A binder to this site on a MoaD/ThiS family protein had to pair with charged side chains and cover greasy ones on the same small surface. Along a helical stretch and its neighboring loops, the target's acidic Asp38, Glu42, Asp46 and Asp56 and basic Arg34 and Arg49 lay among the nonpolar Leu37, Val41, Leu52, Val53 and Leu58. Taking such charges out of water is costly unless the binder supplies partners for them.

Target sequence: MSEIAVRVRYFNVLAVYAGTKQAEVTLPAGTTVRGLLDRLVETNPDAFRRALVRGDALSSYLRVFRNDTLVGADGFDEPVAEGDQFMLFPAIAGGAGV

Starting nanobody (VHH) sequence: QVQLQESGGGLVQAGGSLRLSCAASRSIFSTYTMNWYRQPPGMQRELVATIGIFGGTKYADSVKGRFTISRDRARNTVYLQMNSLKPEDTGVYYCNALEPRRTPYGRPQYWGQGTQVTVSS

Backbone model:
């Protein structure tokens, strides 16, 4: 059973809710970007999840970057790779003061 | 409260296909993890497939490549497409919804009543 590791950087209020500015996430090989996001909401506090999901969909203000490229609709179904670098930006700036 | 009802089970020959449905009485929330479990005759219930709030899927090794979980948010329904069925797939299949909210006692769960799948050789 092979696993891979990716690094995720959290910006604005996400860093506050996660309690860290970044995390290394270990995932089974073949896990997609969708699967990564599912893992992140499962392992963080409810406030983190609520910042990413509005109602029944991704927040329209969330931006996900993979290796400095914005993840478009087609990119969410791509498997992540060992050493990938993700950045998550919520549009609502909670900043360090939240 | 979330209420779940499975349908689509039945008797099928080995190699055949079935599509199970799980209808929710309320909107399936984007924040719920949805699962299919099965209970083979005389055995414990086992996880078959999972679909997360962002649509990530996971499968038991015994069904990978043959089963596909999907969600239709507009219809408040989760599906399990089962292809290349084997006698070993026989059992009662249950739909399960797992709340994302954590409590000290775990995440609240909701279960359907189950639908029988019988695969004959």
């Amino acid at each position: 059973m092979s696993e891979i590791a990716v690094r995720v950087r959290y910006f604005n209020v996400l860093a506050v809710y996660a309690g860290t500015k970044q995390a290394e996430v270990t995932l089974p090989a073949g896990t997609t970007v969708r699967g990564l996001l599912d893992r992140l909401v499962e392992t963080n506090p409810d406030a983190f999840r609520r910042a990413l999901v509005r109602g029944d969909a991704l927040s329209s203000y969330l931006r996900v970057f993979r290796n400095d490229t914005l993840v478009g609709a087609d990119g969410f179904d791509e498997p992540v790779a060992e050493g990938d670098q993700f950045m998550l930006f919520p549009a609502i700036a909670g900043g360090a003061g939240v | 409260q979330v209420q779940l009802q499975e349908s689509g089970g039945g008797l099928v020959q080995a190699g055949g296909s079935l599509r199970l449905s799980c209808a929710a009485s309320r909107s399936i929330f984007s924040t719920y993890t949805m699962n299919w479990y099965r209970q083979p005759p005389g055995m414990q219930r086992e996880l078959v497939a999972t679909i997360g709030i962002f649509g990530g899927t996971k499968y038991a090794d015994s069904v990978k490549g043959r089963f596909t979980i999907s969600r239709d948010r507009a219809r408040n329904t989760v599906y399990l497409q089962m292809n290349s069925l084997k006698p070993e797939d026989t059992g009662v299949y249950y739909c399960n919804a797992l709340e994302p909210r954590r409590t000290p006692y775990g995440r609240p769960q909701y279960w359907g009543q189950g639908t029988q799948v019988t695969v004959s050789s």

Residues were numbered sequentially along each chain, not by an antibody scheme, and all mutations were in the binder. Every structure and every change in binding came from computation, not experiment.

In the starting model, the binder's CDR2 loop laid Phe54 against the target's nonpolar residues, while the backbone of Ile53, Phe54 and Gly56 hydrogen-bonded to target Asp38. Ser30 in CDR1 met target Asp56, and Pro100, Arg101 and Arg102 in CDR3 reached target Arg49, Asp46 and Asn44, respectively. This design served as the first lead.

## Round 1: Gly55Pro + Arg101Ala

The mutations were Gly55Pro + Arg101Ala, and the predicted hold on the target was far looser. Binder Gly55 in CDR2 had only grazed target Arg34 and Asp38, while Arg101 in CDR3 had rested against target Asp46. The variant could not be placed reliably on the target. Proline may have distorted CDR2, or alanine may have removed a useful positive charge near an acid, but the paired change could not separate these possibilities.

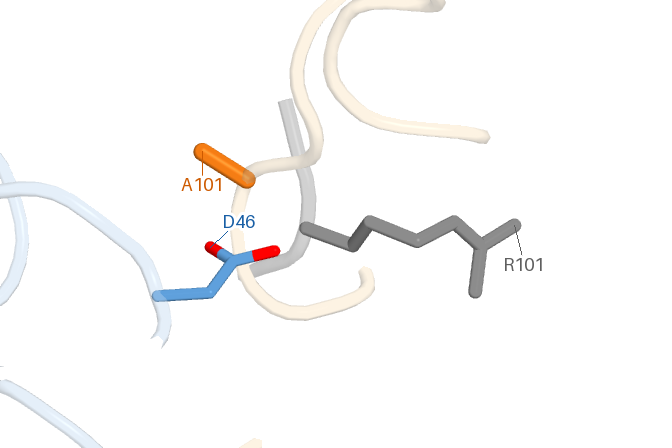
Arg101Ala near target Asp46, with the variant laid onto the earlier pose; in the close-ups the old side chain is gray, the new one orange and the target's residues blue. Here and below, any dashes link polar atoms that lie close in one sampled model; the description keeps to bonds found in a majority of the models.

## Round 2: Gly56Ile

The Gly56Ile variant was expected to bind much more weakly than the current lead. The backbone of this CDR2 glycine had hydrogen-bonded to target Asp38, and with isoleucine no dependable binding mode emerged. So close an approach to the helix plausibly left no room for a branched side chain.

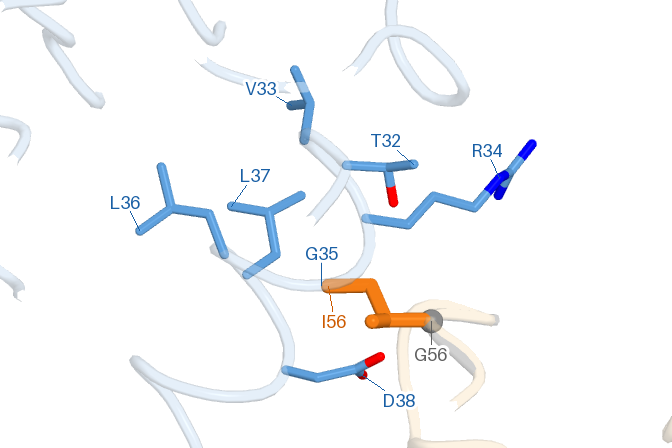
Gly56Ile laid onto the earlier pose, beside target residues Thr32 through Asp38.

## Round 3: Gly56Asn

The modelled outcome of Gly56Asn for target engagement was a large loss. A complex with the backbone bond to target Asp38 again gave way to an uncertain placement. Asparagine is polar and mimics glycine's unusual backbone angles better than most residues, so the difficulty seemed to go beyond isoleucine's greasiness or branching.

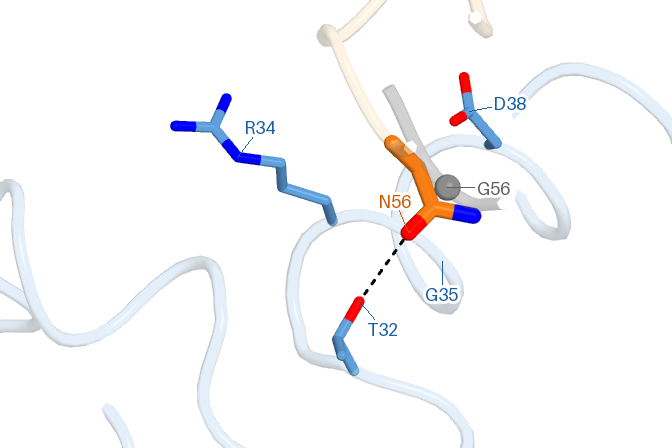
Gly56Asn with target Thr32, Arg34, Gly35 and Asp38.

## Round 4: Thr33Arg + Lys58Arg

With Thr33Arg + Lys58Arg, the computed grip on the target tightened. In CDR1, Thr33 had hardly reached target Glu42, whereas the longer, positive Arg33 formed a salt bridge with it. In CDR2, Lys58 had made no lasting contact, whereas Arg58 lay against target Pro28. The binder also shifted, and its Pro100 left target Arg49. Either new contact could have contributed, and both mutations were carried forward in the new lead.

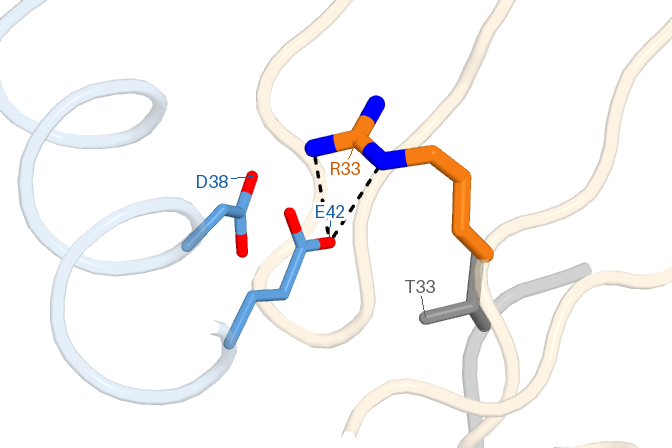
Thr33Arg with target Asp38 and Glu42.

## Round 5: Ile53Pro

Compared with the current lead, the Ile53Pro variant was predicted to bind more tightly. Ile53 in CDR2 had touched target Val41 and Arg49 and made a backbone hydrogen bond to Asp38. Proline, which has no amide hydrogen, gave up that bond but fitted its ring against target Asp38, Val41 and Glu42. Binder Arg107 also came into contact with Glu42. A snugger fit to the helix, perhaps with a stiffer loop, apparently outweighed the lost bond, and Pro53 was retained.

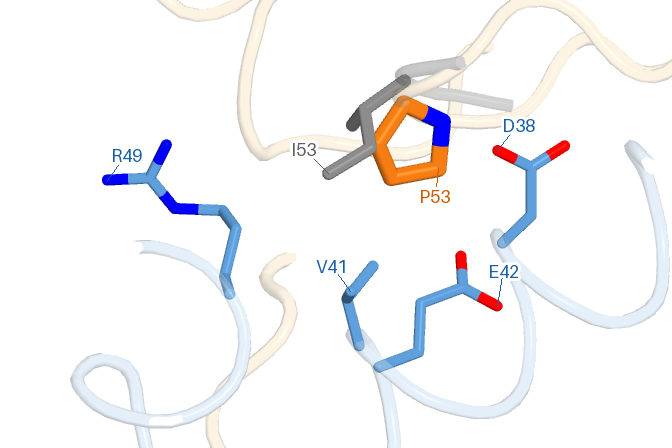
Ile53Pro with target Asp38, Val41, Glu42 and Arg49.

## Round 6: Ser30Val

For Ser30Val, the predicted result was a loss of engagement. Serine and valine at this CDR1 position both leaned on target Asp56, so the contacts did not explain the difference. A small hydroxyl-bearing residue may simply have been a better neighbor for a carboxylate than a nonpolar branch was.

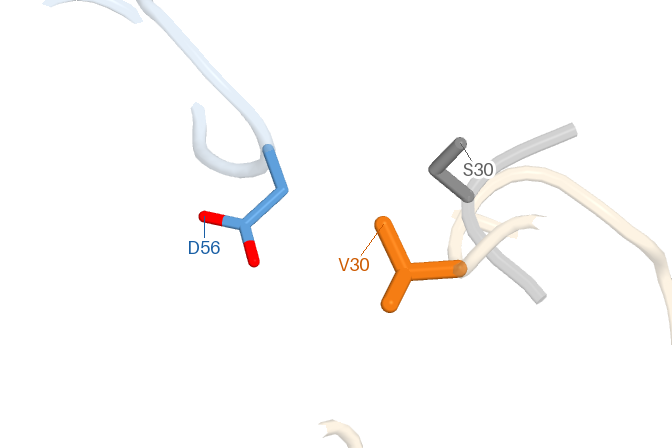
Ser30Val with target Asp56.

## Round 7: Arg107Gly

The mutation Arg107Gly loosened the binder's modelled hold. In the current lead, this CDR3 arginine lay against target Glu42 and formed a salt bridge with it, whereas glycine kept no stable contact with the target. Glu42 thus appeared to benefit from a positive partner in addition to binder Arg33, although added loop flexibility could also have played a part.

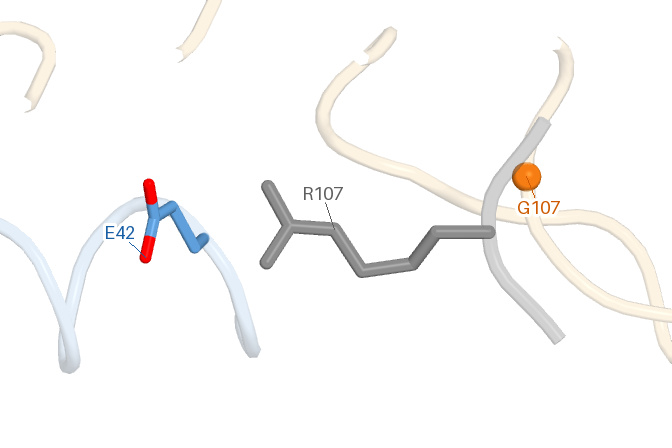
Arg107Gly with target Glu42.

## Round 8: Arg33Gly

One would have expected the Arg33Gly variant to bind far more weakly than the current lead. Glycine removed the CDR1 side chain that had both packed against target Glu42 and paired with its charge, and the binder no longer settled into a trustworthy position. This suggested that Arg33 helped to fix the orientation of the whole binder.

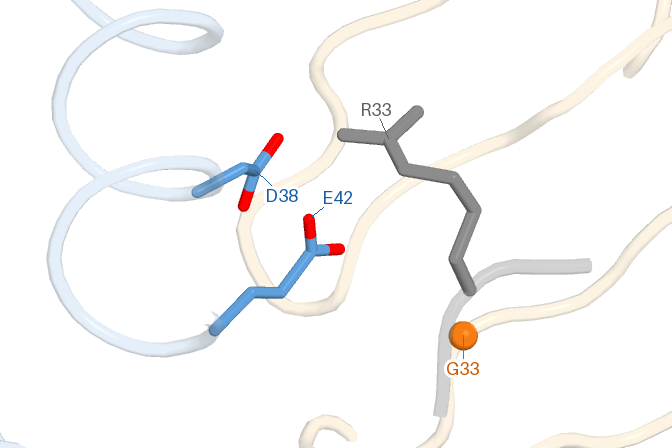
Arg33Gly with target Asp38 and Glu42.

## Round 9: Arg107Asn

The computed effect of Arg107Asn on engagement was a decline. The shorter, neutral asparagine lost arginine's packing and salt bridge with target Glu42 and found no steady replacement. Binder Pro100 came to rest against Glu42, but this did not compensate. Together with the glycine variant, the result pointed to a need for reach and charge at this position.

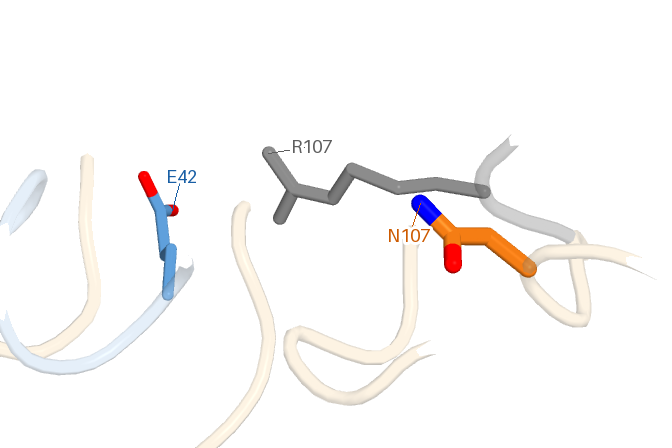
Arg107Asn with target Glu42.

## Round 10: Arg33Thr

Arg33Thr, which restored the starting residue, left the predicted hold much looser. Threonine only brushed target Glu42, the salt bridge was gone, and binder Pro53 lost contact with target Val41 and Glu42. This reversion isolated one of the round 4 mutations and showed that Arg33 mattered in its own right in the current lead, probably in part by keeping CDR2 seated on the helix.

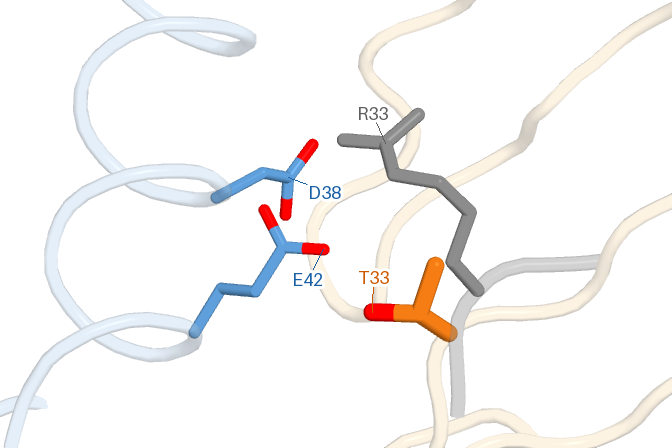
Arg33Thr with target Asp38 and Glu42.

## Round 11: Phe54Gly

Relative to the current lead, Phe54Gly was expected to weaken binding greatly. The CDR2 phenylalanine had nestled among target Leu37, Asp38, Val41, Val53 and Leu58, with its backbone hydrogen-bonded to Asp38. With glycine, no credible complex was obtained. The aromatic ring most likely served as the hydrophobic anchor, shielding nonpolar surface that a bare backbone could not cover.

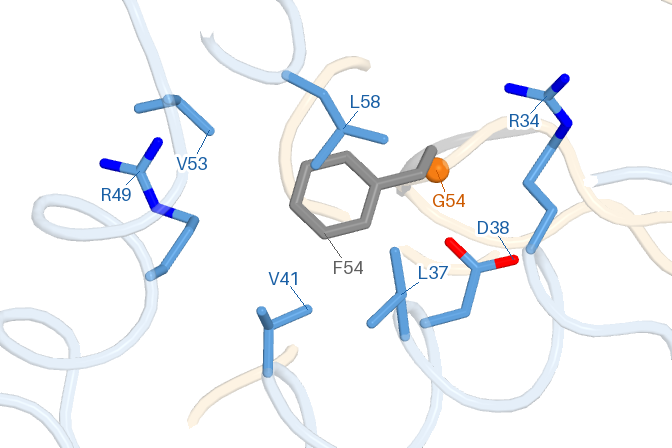
Phe54Gly laid onto the earlier pose, among target Arg34, Leu37, Asp38, Val41, Arg49, Val53 and Leu58.

## Round 12: Ser30Val + Thr31Ser

The outcome of Ser30Val + Thr31Ser was a drop in predicted engagement. Val30 stayed against target Asp56, as serine had. Next to it in CDR1, binder Thr31 had packed against target Arg49, but serine, a methyl group smaller, scarcely reached it. Because Ser30Val had already been unfavorable alone, the decline could not be assigned to Thr31Ser.

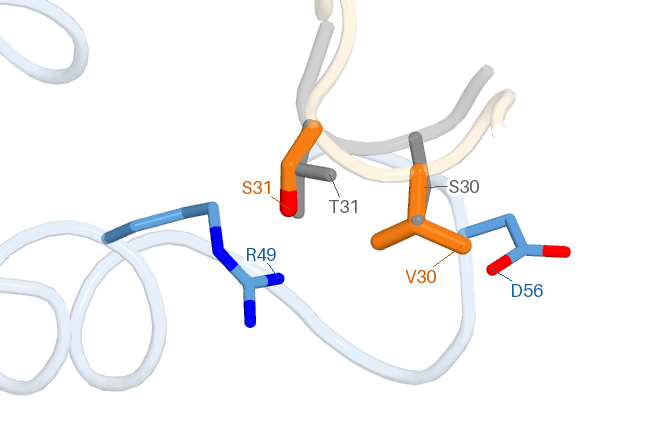
Ser30Val + Thr31Ser with target Arg49 and Asp56.

## Round 13: Pro53Ala

Under Pro53Ala, the computed hold on the target slackened. Alanine regained the backbone hydrogen bond to target Asp38 but lacked proline's packing against Asp38, Val41 and Glu42, and binder Thr31 parted from target Arg49. Both isoleucine and alanine made this bond, yet both fared worse than proline, which implied that the ring's shape or rigidity was worth more.

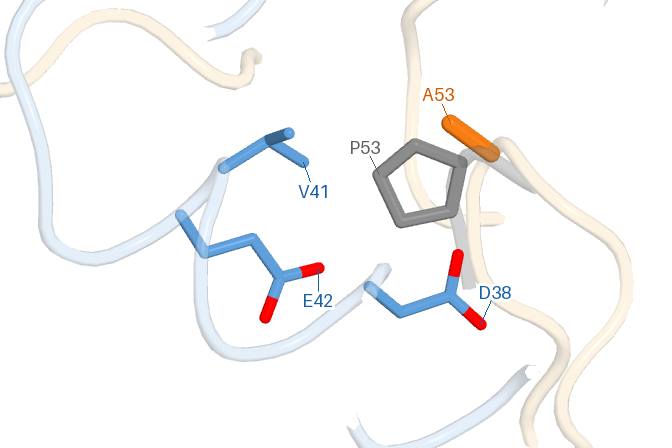
Pro53Ala with target Asp38, Val41 and Glu42.

## Round 14: Gly56Leu

The Gly56Leu variant was predicted to bind far less tightly than the current lead. Glycine had still been making its backbone bond to target Asp38, and leucine left the binder without a well-defined placement. As isoleucine and asparagine had done the same in the starting design, this spot probably required glycine's small size, its backbone freedom, or both.

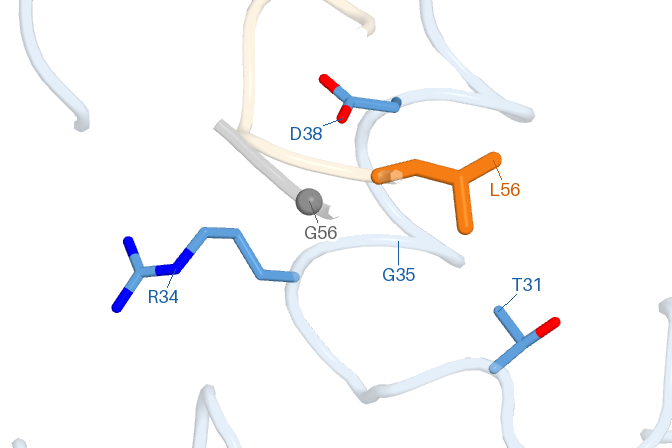
Gly56Leu with target Thr31, Arg34, Gly35 and Asp38.

## Round 15: Arg33Gln

For Arg33Gln, the modelled consequence was a steep loss of engagement. Glutamine can donate hydrogen bonds, but it is neutral and shorter than arginine, and it held no persistent contact with target Glu42. Binder Pro53 also drew away from target Val41 and Glu42, and binder Thr31 from target Arg49. As with glycine and threonine, the missing long, positive side chain was the likely cause.

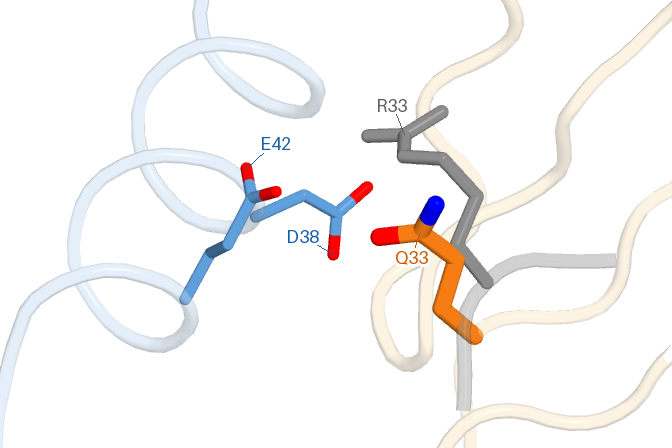
Arg33Gln with target Asp38 and Glu42.

## Round 16: Gly55Thr

The change was Gly55Thr, and the predicted grip became much looser. Both residues only skimmed target Arg34 and Asp38, so direct contacts offered no explanation. The CDR2 turn between Phe54 and Gly56 may have needed backbone angles that suit glycine and strain threonine. That reading was also consistent with the proline-containing variant of round 1.

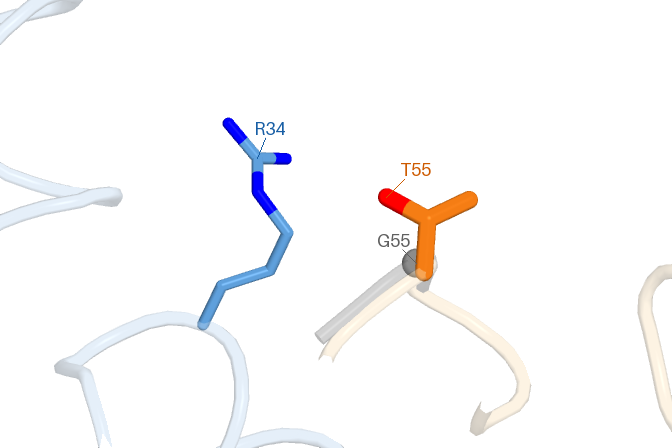
Gly55Thr with target Arg34.

## Round 17: Arg58Leu

The Arg58Leu variant was expected to bind more tightly than the current lead. Arginine at this CDR2 position had touched target Pro28 without forming a salt bridge. Leucine kept that contact and also reached target Gly30. This uncharged edge of the site seemed better matched by a compact hydrocarbon side chain than by a charge with no partner. Binder Leu58 was carried forward.

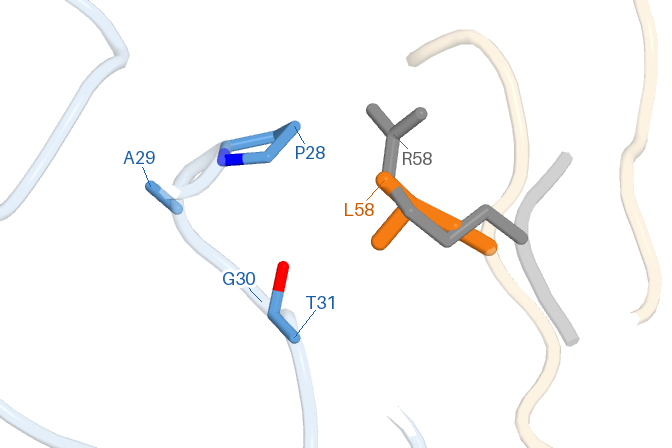
Arg58Leu with target Pro28, Ala29, Gly30 and Thr31.

## Round 18: Pro100Val

The outcome of Pro100Val was an improvement in predicted engagement. Proline in CDR3 had made only glancing contact with target Glu42, whereas valine packed against both Val41 and Glu42, plausibly covering more of the helix's nonpolar surface.

Other contacts rearranged as well. Binder Phe29 met target Asp56, Ser30 hydrogen-bonded to target Arg49, and the framework residue Arg73 formed a salt bridge with Asp56. Meanwhile, binder Thr31 left target Arg49, and binder Leu58 left target Gly30. The gain may therefore have reflected a wider resettling along with valine's own packing. Val100 was kept.

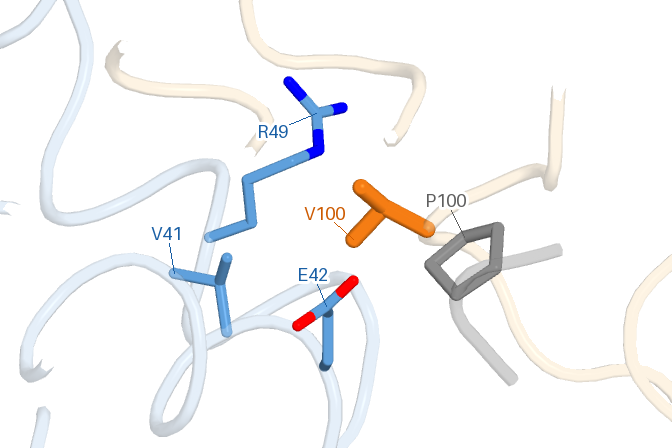
Pro100Val with target Val41, Glu42 and Arg49.

## The resulting design and what the site favored

The best design overall carried Thr33Arg + Ile53Pro + Lys58Leu + Pro100Val. It was predicted to bind far better than the starting nanobody, and its interface was modelled with confidence.

Final sequence: QVQLQESGGGLVQAGGSLRLSCAASRSIFSTYRMNWYRQPPGMQRELVATIGPFGGTLYADSVKGRFTISRDRARNTVYLQMNSLKPEDTGVYYCNALEVRRTPYGRPQYWGQGTQVTVSS

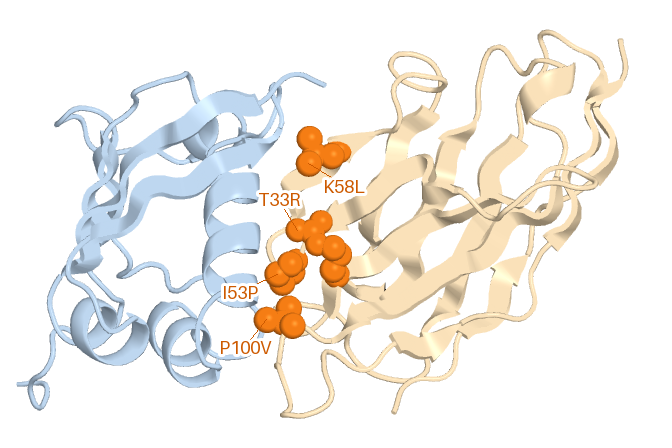
The whole final complex, with the target in pale blue, the binder in pale orange and the side chains that differ from the start as orange spheres.

The predictions favored an interface built on a hydrophobic anchor and a well-partnered acid. The anchor was binder Phe54, a large aromatic side chain set against target Leu37, Val41, Val53 and Leu58. Around it, CDR2 did best with proline at position 53 and glycines at 55 and 56, with the backbone of Phe54 and Gly56 bonded to target Asp38. The acid was target Glu42, which called for long, positive side chains at binder positions 33 and 107, with position 33 the more sensitive.

Toward the edges, the models preferred compact nonpolar residues, with binder Leu58 on target Pro28 and binder Val100 on target Val41 and Glu42. They also preferred the small, polar Ser30 to valine beside target Asp56. Binder Phe29, Arg73, Arg101 and Arg102 completed the interface, although none was tested alone.

The changes to avoid, according to these predictions, were stripping away the Phe54 ring, adding side chains at binder positions 55 or 56, trading Pro53 for a backbone hydrogen bond, and replacing either arginine at target Glu42 with a shorter, neutral residue.